Substitutions in a nanobody designed against a DUF5069 domain-containing protein

The target is a DUF5069 domain-containing protein from Verrucomicrobiota: MTHPCSPFDALGGLIYFPRMLDKIRLKQRGELAESYLPLLGKGFDGRLCGYLGISYGEVVEKVEAGATDDEILDWTRSEGVPLNETHVLIWNGFSVKRGWDDDGTPVLDGFKKELGIEDRDDVRSFLDYIEVEEGRRP

The starting nanobody, numbered sequentially along its chain: QVQLQESGGGLVQAGGSLRLSCAASGSILEWFVMGWYRQAPGKQRELVAVIDNGDADYADSVKGRFTISRDNAKNTVYLQMDSLRPEDTAVYYCNAFPFFISSKNYWGQGTQVTVSS

A model of the two together, with the target as the first chain:
């Protein structure tokens, strides 16, 4: 079973962006696990697209037409909201902290317990959890 | 972790309406992609609708007739079903996908919807 790339991978400095694109490409190749299919365009995909002021559906169209990551980034900069260093910092800071000392913490703690990692101090956010669940972090 | 309980099913005549509810316990629904699926006799379970952060998608067969919504304060998801057809007869299941996890989801026990001609 092939996992998408790390949510910590970055495009244009924006974390998660390569993972959103990789999921589309994995699906196009028939390599994306069925458990990911209901989440496409939802969750962090939807939040990233909303933050950037772009449509997930248009991203899918461009990826399916063969656009590279850099071409999609260029399109995002022309179609979406202006992206400066502060804008990138805000997305990255928000994303890496979801589940840490917020209303998602009880949800995260429940999943850590199910995975048997409730004592891991280095798993404080949902993105950290993804890294452990998908085997990129021991 | 999350327990889901559907209600609101029943017998209705073609052209009628029903509203299904899915009450959740245990976790905050806003961290989940919520969905409705259905399974007719002898058929595989199929997606009807999904919602996350106000963004909804529908199966082609129900577009314009069904509306998914949710009330985070009540920890509840709804499926408003209008212009019902006999083909909509199925057990309807509520589903919760944590939107940050690839391998786990949660299902309700289902509620029967029967549409008579």
């Amino acid at each position: 079973m092939t996992h998408p790339c790390s949510p910590f991978d970055a495009l244009g400095g924006l974390i998660y962006f390569p993972r959103m694109l990789d999921k589309i490409r994995l699906k196009q190749r028939g390599e994306l696990a069925e458990s990911y299919l209901p989440l496409l365009g939802k969750g962090f995909d939807g939040r990233l697209c909303g933050y950037l002021g772009i449509s997930y559906g248009e991203v899918v169209e461009k990826v399916e037409a063969g656009a590279t990551d850099d071409e999609i980034l260029d399109w995002t900069r022309s179609e979406g909201v202006p992206l400066n260093e502060t804008h990138v910092l805000i997305w990255n800071g928000f994303s890496v902290k979801r589940g840490w000392d917020d209303d998602g913490t009880p949800v995260l703690d429940g999943f850590k317990k199910e995975l048997g990692i409730e004592d891991r101090d280095d798993v404080r956010s949902f993105l950290d959890y993804i890294e452990v669940e998908e085997g990129r972090r021991p | 972790q999350v327990q889901l309980q559907e209600s609101g099913g029943g017998l209705v005549q073609a052209g009628g309406s029903l509203r299904l509810s899915c009450a959740a316990s245990g976790s905050i629904l806003e961290w989940f992609v919520m969905g409705w699926y259905r399974q007719a006799p002898g058929k595989q379970r199929e997606l009807v609708a999904v919602i996350d952060n106000g963004d909804a998608d529908y199966a082609d067969s129900v577009k314009g007739r069904f509306t998914i919504s949710r009330d985070n304060a009540k920890n509840t998801v709804y499926l408003q079903m209008d212009s019902l057809r006999p083909e909509d007869t199925a057990v309807y299941y509520c589903n919760a996908f944590p939107f940050f996890i690839s391998s786990k989801n949660y299902w309700g026990q289902g509620t029967q919807v029967t549409v008579s001609s």

Every structure and outcome here is a computed prediction, and none has been checked by experiment.

The first candidate puts Phe100Tyr + Ile101Val + Ser102Asp into the binder's CDR3, and predicted affinity increases over the starting design. Tyr100 trades contact with target Val107 and Phe111 for Phe44, Phe94 and Arg98, while its hydroxyl allows a hydrogen bond to target Arg47. Val101 settles among target Phe111, Phe126, Tyr129 and Ile130. Where Ser102 hydrogen-bonded to target Ser35 and Tyr36, Asp102 forms salt bridges with Arg19 and Lys23, plausibly outweighing the acidic residues nearby. Credit cannot be divided, and all three substitutions carry forward in the design to beat, the incumbent.

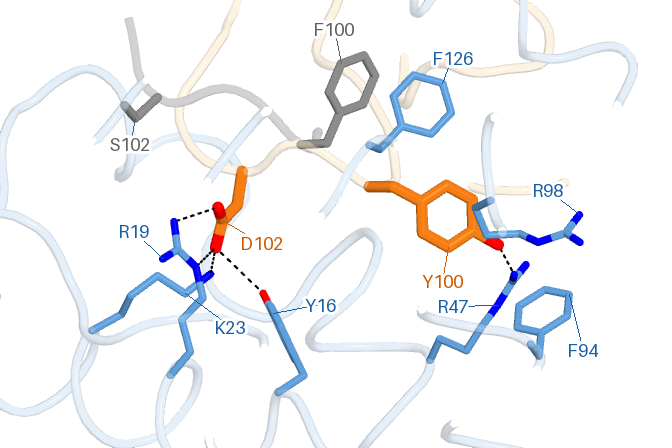
Phe100Tyr and Ser102Asp near target Arg19, Lys23, Arg47 and Phe126, with old side chains gray, new ones orange and target residues blue. Here and below, any dashes link polar atoms that lie close in one sampled model; the description keeps to bonds found in a majority of the models.

Next comes Phe99Lys + Tyr106Phe, and the resulting nanobody is predicted to bind far more loosely than the incumbent. Binder Phe99 lay against target Gly43 and Arg47 and made a backbone hydrogen bond with Phe44. Lys99 only grazes this patch, perhaps repelled by Arg47. Phe106 still meets target Phe111 but lacks the hydroxyl that bonded to Glu114. The incumbent stays.

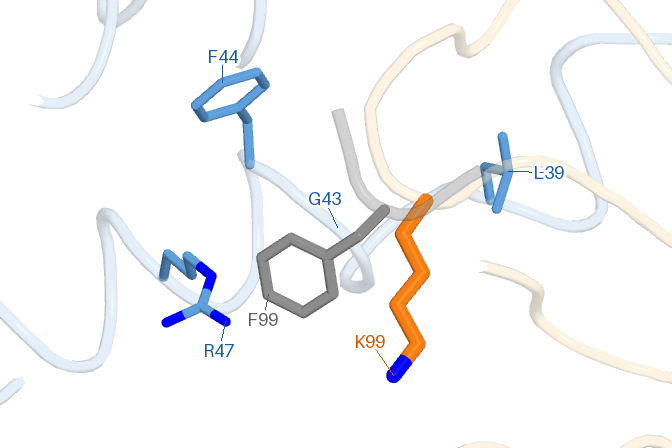
Phe99Lys beside target Gly43, Phe44 and Arg47.

For Phe99Gln + Tyr100Trp + Val101Tyr + Asp102Glu, the computed call is much worse. Gln99 preserves the backbone bond, but the following binder residues shift. Trp100 takes over the hydrophobic patch that Val101 occupied, Tyr101 moves toward target Glu133 and Glu134, and Glu102 lies by target Ser35, Tyr36 and Leu39, without the salt bridges. The larger side chains probably cannot fit the loop's earlier arrangement.

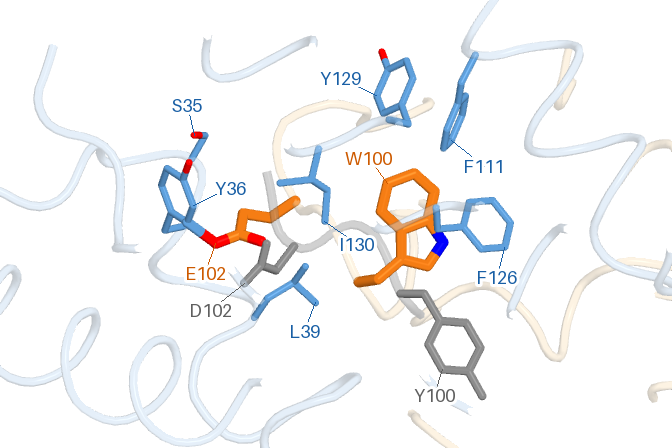
Asp102Glu and Tyr100Trp with target Tyr36, Leu39, Phe111 and Phe126.

If the binder acquires Pro98Arg + Phe99Met, the complex is expected to be less stable. Binder Arg98 keeps proline's contact with target Phe111 and adds a salt bridge to Glu133. However, Met99 retains only target Arg47, and binder Lys104 loses its hold on target Phe111 and Tyr129. The new charge pair apparently does not repay these losses.

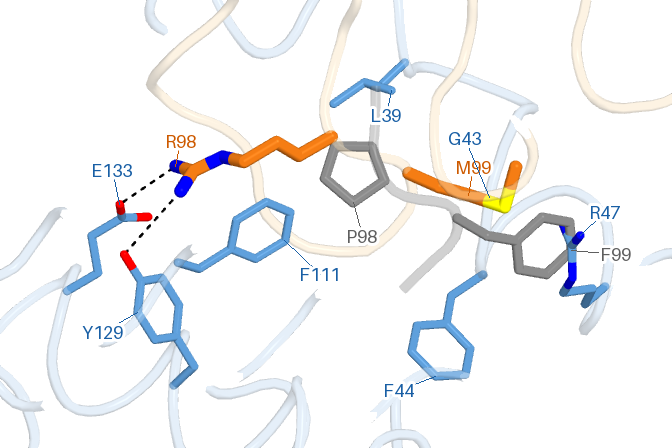
Phe99Met and Pro98Arg with target Phe44, Arg47, Phe111 and Glu133.

Here the binder carries Ile28Tyr + Phe32Tyr + Val33Leu + Asn95Leu, and it falls far short of the incumbent in modelled binding. In CDR1, Ile28 touched target Val107, and Phe32 touched both Val107 and Phe111. Tyr28 has no lasting contact and Tyr32 only a faint one, suggesting that this nonpolar surface suits the larger, more polar replacements poorly. Leu33 reaches target Leu39, while position 95 remains out of contact.

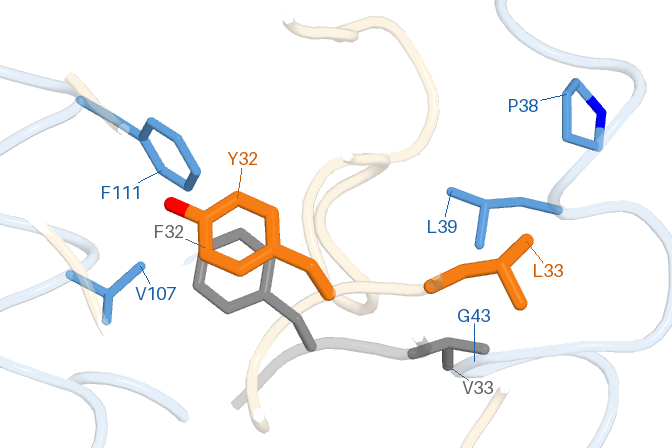
Val33Leu and Phe32Tyr near target Leu39, Val107 and Phe111.

The candidate with Pro98Ser + Asn105Gln shows increased predicted affinity. The changed CDR3 residues offer little explanation: Ser98 touches target Phe111 as proline did, and Gln105 gives up a hydrogen bond to the backbone of target Ser35. Elsewhere, binder Tyr100 gains a hydrogen bond to target Arg98, and binder Phe97 gains contact with target Pro38. Removing proline's ring may let the loop settle differently. This candidate becomes the incumbent.

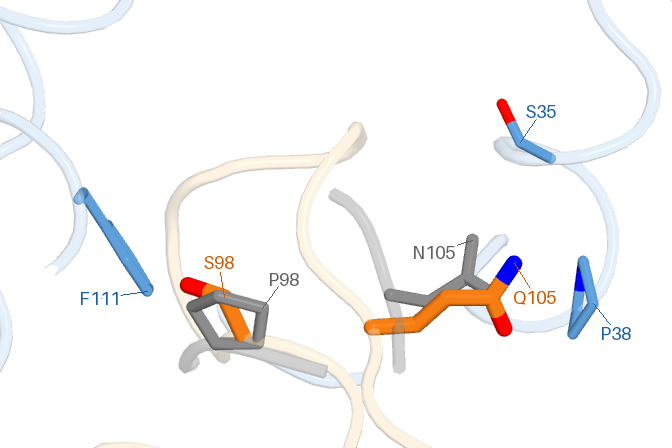
Pro98Ser and Asn105Gln with target Ser35, Pro38 and Phe111.

Under evaluation next is Phe97Tyr + Phe99Thr + Gln105Tyr + Tyr106Ala, predicted to bind about as tightly as the incumbent. Tyr97 adds a hydrogen bond to the backbone of target Ser35, Tyr105 leans on the same serine, and Thr99 keeps the backbone bond with target Phe44. Ala106 abandons target Phe111 and Glu114. Gains and losses may cancel, but in this combination neither Phe99 nor Tyr106 is indispensable. The substitutions are not kept.

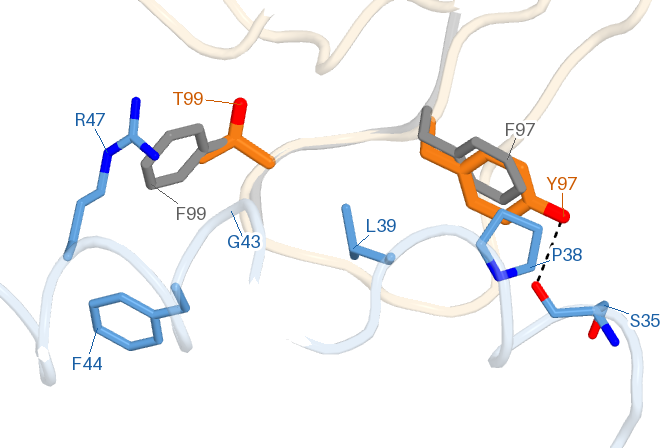
Phe99Thr and Phe97Tyr near target Ser35, Pro38, Phe44 and Arg47.

Phe32Arg + Tyr100Asn draws a prediction of far worse. The model cannot place this binder reliably, so its new contacts are unknown. The candidate puts a charge where Phe32 met target Val107 and Phe111, and removes the ring that lay among target Phe44, Arg98 and Phe126. Either change could be damaging.

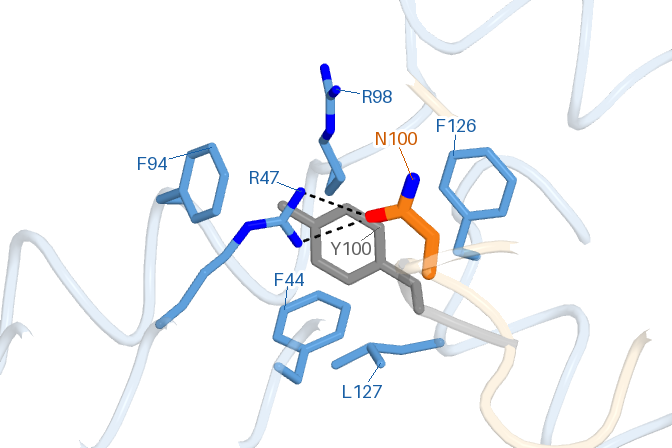
Tyr100Asn with target Phe44, Arg47, Arg98 and Phe126.

With Glu30His + Ser98Arg in the binder, the modelled complex becomes much less stable. His30 exchanges a salt bridge with target Arg98 for a hydrogen bond to target Asp103. Binder Arg98 again pairs with target Glu133, but Phe99 loses its backbone bond and Tyr100 its bonds to target Arg47 and Arg98. Both candidates with arginine at binder position 98 lose contacts elsewhere in CDR3, which suggests that it crowds the loop.

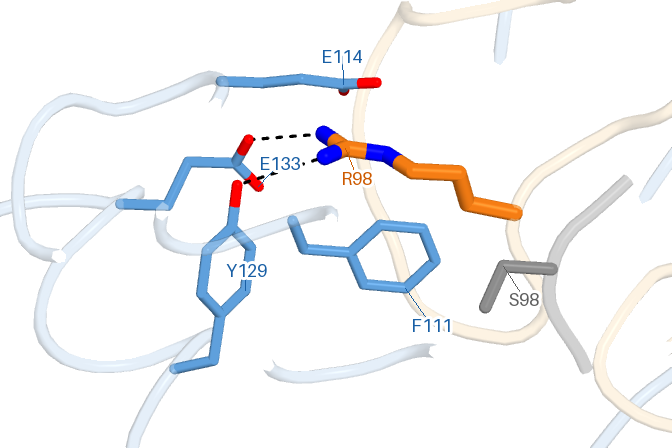
Ser98Arg beside target Phe111, Tyr129 and Glu133.

A binder bearing Phe32Tyr + Ser98Val + Val101Glu + Asp102Asn is predicted to underperform the incumbent by a wide margin. Val98 still touches target Phe111, but Tyr32 again makes only faint contact. Glu101 leaves the hydrophobic patch that held valine, and neutral Asn102 loses the salt bridges to target Arg19 and Lys23. Charge seems to have been added where it is unwelcome and removed where it was useful.

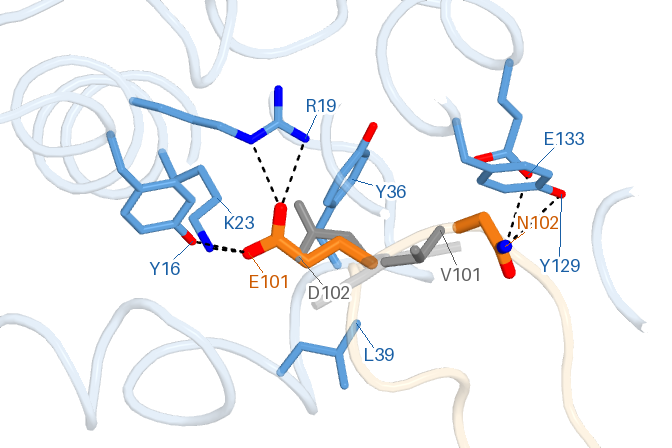
Val101Glu and Asp102Asn with target Arg19, Lys23, Leu39 and Tyr129.

For the CDR1 variant Ile28Asp + Leu29Ile + Trp31Phe, predicted affinity roughly matches the incumbent's. Binder positions 28 and 29 have no persistent target contact before or after. Phe31 loses tryptophan's reach to target Asp102 and Phe126 but still covers target Arg98, Asp103, Gly104 and Val107, so the smaller ring appears sufficient. The incumbent is unchanged.

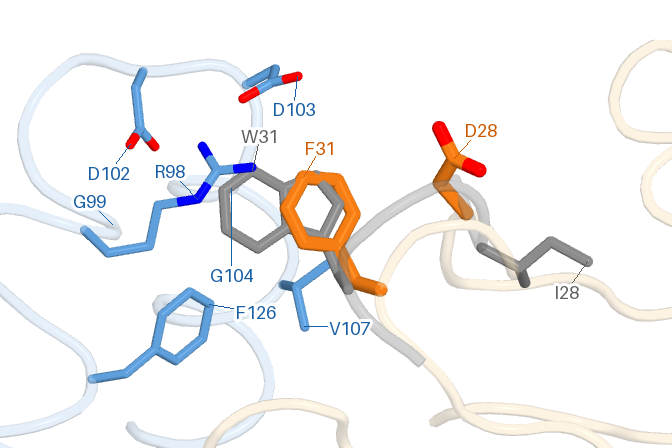
Trp31Phe and Ile28Asp near target Arg98, Asp103, Val107 and Phe126.

The next candidate is Leu29Ile + Trp31Phe + Asn53Gly + Phe97Leu, and it is predicted to be a tighter binder. Phe31 now reaches target Phe126 as well, and Leu97 covers target Pro38 and Leu39 as phenylalanine did. Ile29 makes no lasting contact, and Gly53 in CDR2 gives up a glancing one with target Arg47. The contacts do not explain the gain. Since the first two substitutions also appeared in the preceding tie, the difference may lie with Gly53, Leu97 or the retained Ile28. All four substitutions enter the new incumbent.

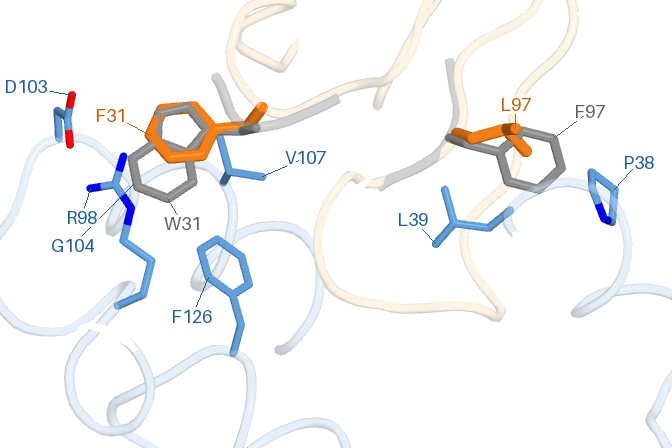
Trp31Phe and Phe97Leu with target Pro38, Leu39, Arg98 and Val107.

On Phe31Tyr + Asp52Asn + Phe99Arg + Tyr100Glu, the computed verdict is worse. Glu100 forms salt bridges with target Arg47 and Arg98 but loses Phe44. Tyr31 keeps only target Asp103 and Val107, Asn52 drops the hydrogen bond to the backbone of target Gly43, and Arg99, like lysine before it, hardly engages. Charge pairing apparently fails to cover the combined losses.

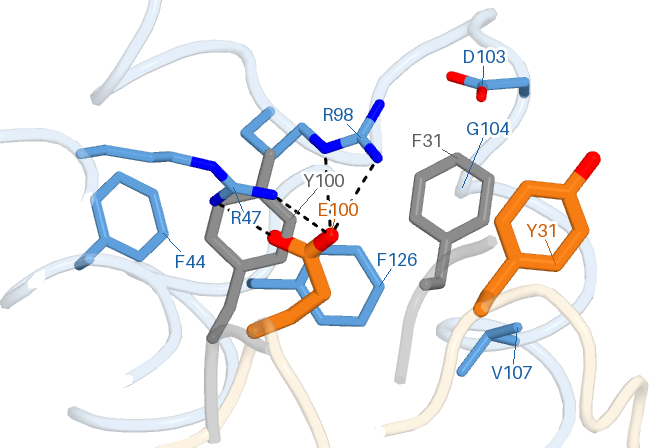
Tyr100Glu and Phe31Tyr near target Phe44, Arg47, Arg98 and Val107.

Should the binder take on Asp52Val + Leu97Glu + Ser98Thr + Asp102Glu, the complex is expected to be far less stable. No dependable binding geometry emerges, so any explanation rests on the old contacts. Valine cannot make Asp52's side-chain hydrogen bond, Glu97 brings charge to a position facing nonpolar target Pro38 and Leu39, and Glu102 lengthens an acid already paired with target Arg19 and Lys23.

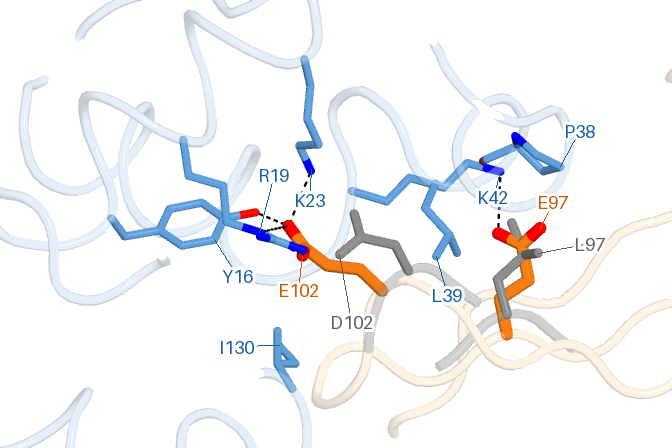
Asp102Glu and Leu97Glu with target Arg19, Lys23, Pro38 and Leu39.

This time the binder carries Ser27Thr + Phe31Leu + Ser98Pro + Tyr100Trp, and its predicted binding is far weaker than the incumbent's. Thr27 skims target Val107 as serine did, and Pro98 retains target Phe111. Leu31 only brushes the surface that phenylalanine covered. Trp100 keeps tyrosine's neighbors but not its hydrogen bonds to target Arg47 and Arg98, hinting that aromatic bulk alone is insufficient there.

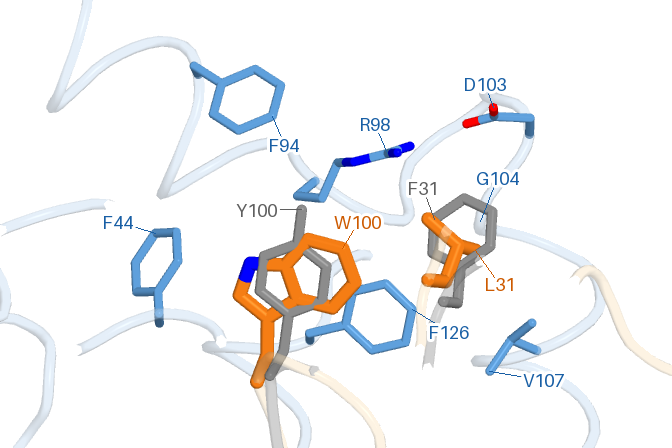
Tyr100Trp and Phe31Leu near target Phe44, Arg98, Val107 and Phe126.

In the variant Ser27Tyr + Ile28Asn + Tyr100Gln, computed affinity drops sharply. Tyr27 gains contact with target Val107 and Phe111, plus hydrogen bonds to the Gly110 backbone and Glu114. Yet Asn28 loses target Pro106 and Val107, Gln100 holds only target Arg47 and Phe126, and binder Phe99 loses its backbone bond. New contacts at the edge seem unable to offset a loosened center.

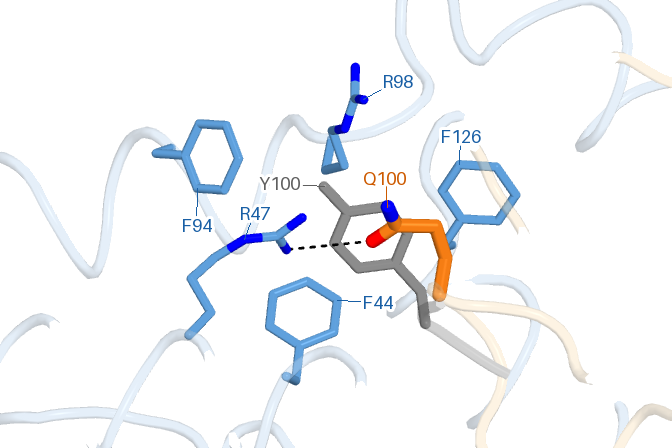
Tyr100Gln with target Phe44, Arg47, Arg98 and Phe126.

With Ser98Asp + Ser103Asp, the nanobody is predicted to bind much more loosely. The model finds no trustworthy placement for it. Binder Ser98 sat against target Phe111 and Ser103 hydrogen-bonded to target Glu133, so putting carboxylates next to an aromatic ring and another acid is a plausible cause.

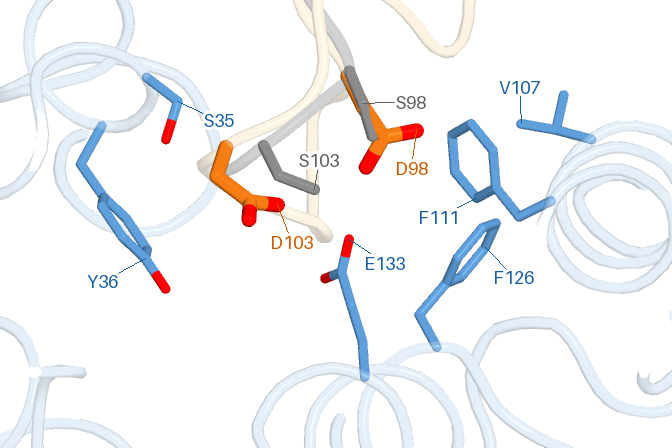
Ser98Asp and Ser103Asp with target Tyr36, Phe111 and Glu133.

The best design overall is the twelfth candidate, which has a confidently modelled interface and is predicted to bind far better than the start. It carries Leu29Ile + Trp31Phe + Asn53Gly + Phe97Leu + Pro98Ser + Phe100Tyr + Ile101Val + Ser102Asp + Asn105Gln.

Its sequence is: QVQLQESGGGLVQAGGSLRLSCAASGSIIEFFVMGWYRQAPGKQRELVAVIDGGDADYADSVKGRFTISRDNAKNTVYLQMDSLRPEDTAVYYCNALSFYVDSKQYWGQGTQVTVSS

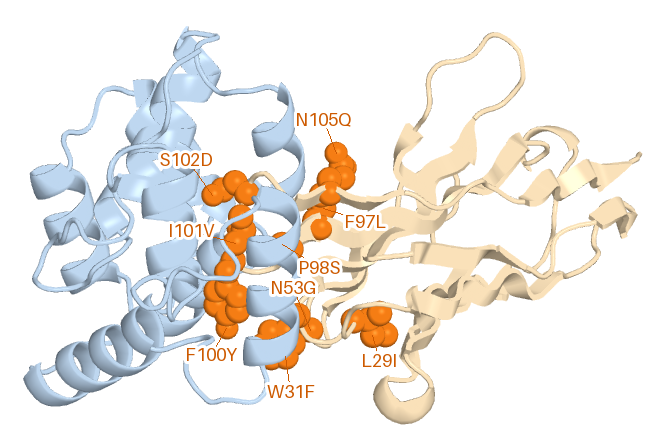
The whole final complex, with the target pale blue, the binder pale orange and the side chains that differ from the start as orange spheres.

Because substitutions always came in groups, the preference at each position is an inference. The predictions favor an interface carried by CDR3. Tyrosine at binder position 100 supplies both a ring for target Phe44 and Phe126 and hydrogen bonds to target Arg47 and Arg98. A compact hydrophobic residue at 101 fits among target Phe111, Phe126, Tyr129 and Ile130, and aspartate at 102 pairs with target Arg19 and Lys23. Around these, the favored binder has a nonpolar residue at 97, serines at 98 and 103, and an uncharged residue at 99 that preserves the backbone bond to target Phe44. CDR1 adds phenylalanine or tryptophan at 31 and phenylalanine at 32 over target Val107, while Asp52 in CDR2 bonds to the target's Gly43 backbone.

The predictions disfavor positive charge at binder position 99, charge of either sign at 98, acids at 97, 101 or 103, polar replacements for Phe32, and every replacement tried for Tyr100 or Asp102. Above all, they disfavor gaining a salt bridge or a peripheral contact at the cost of the central loop's fit.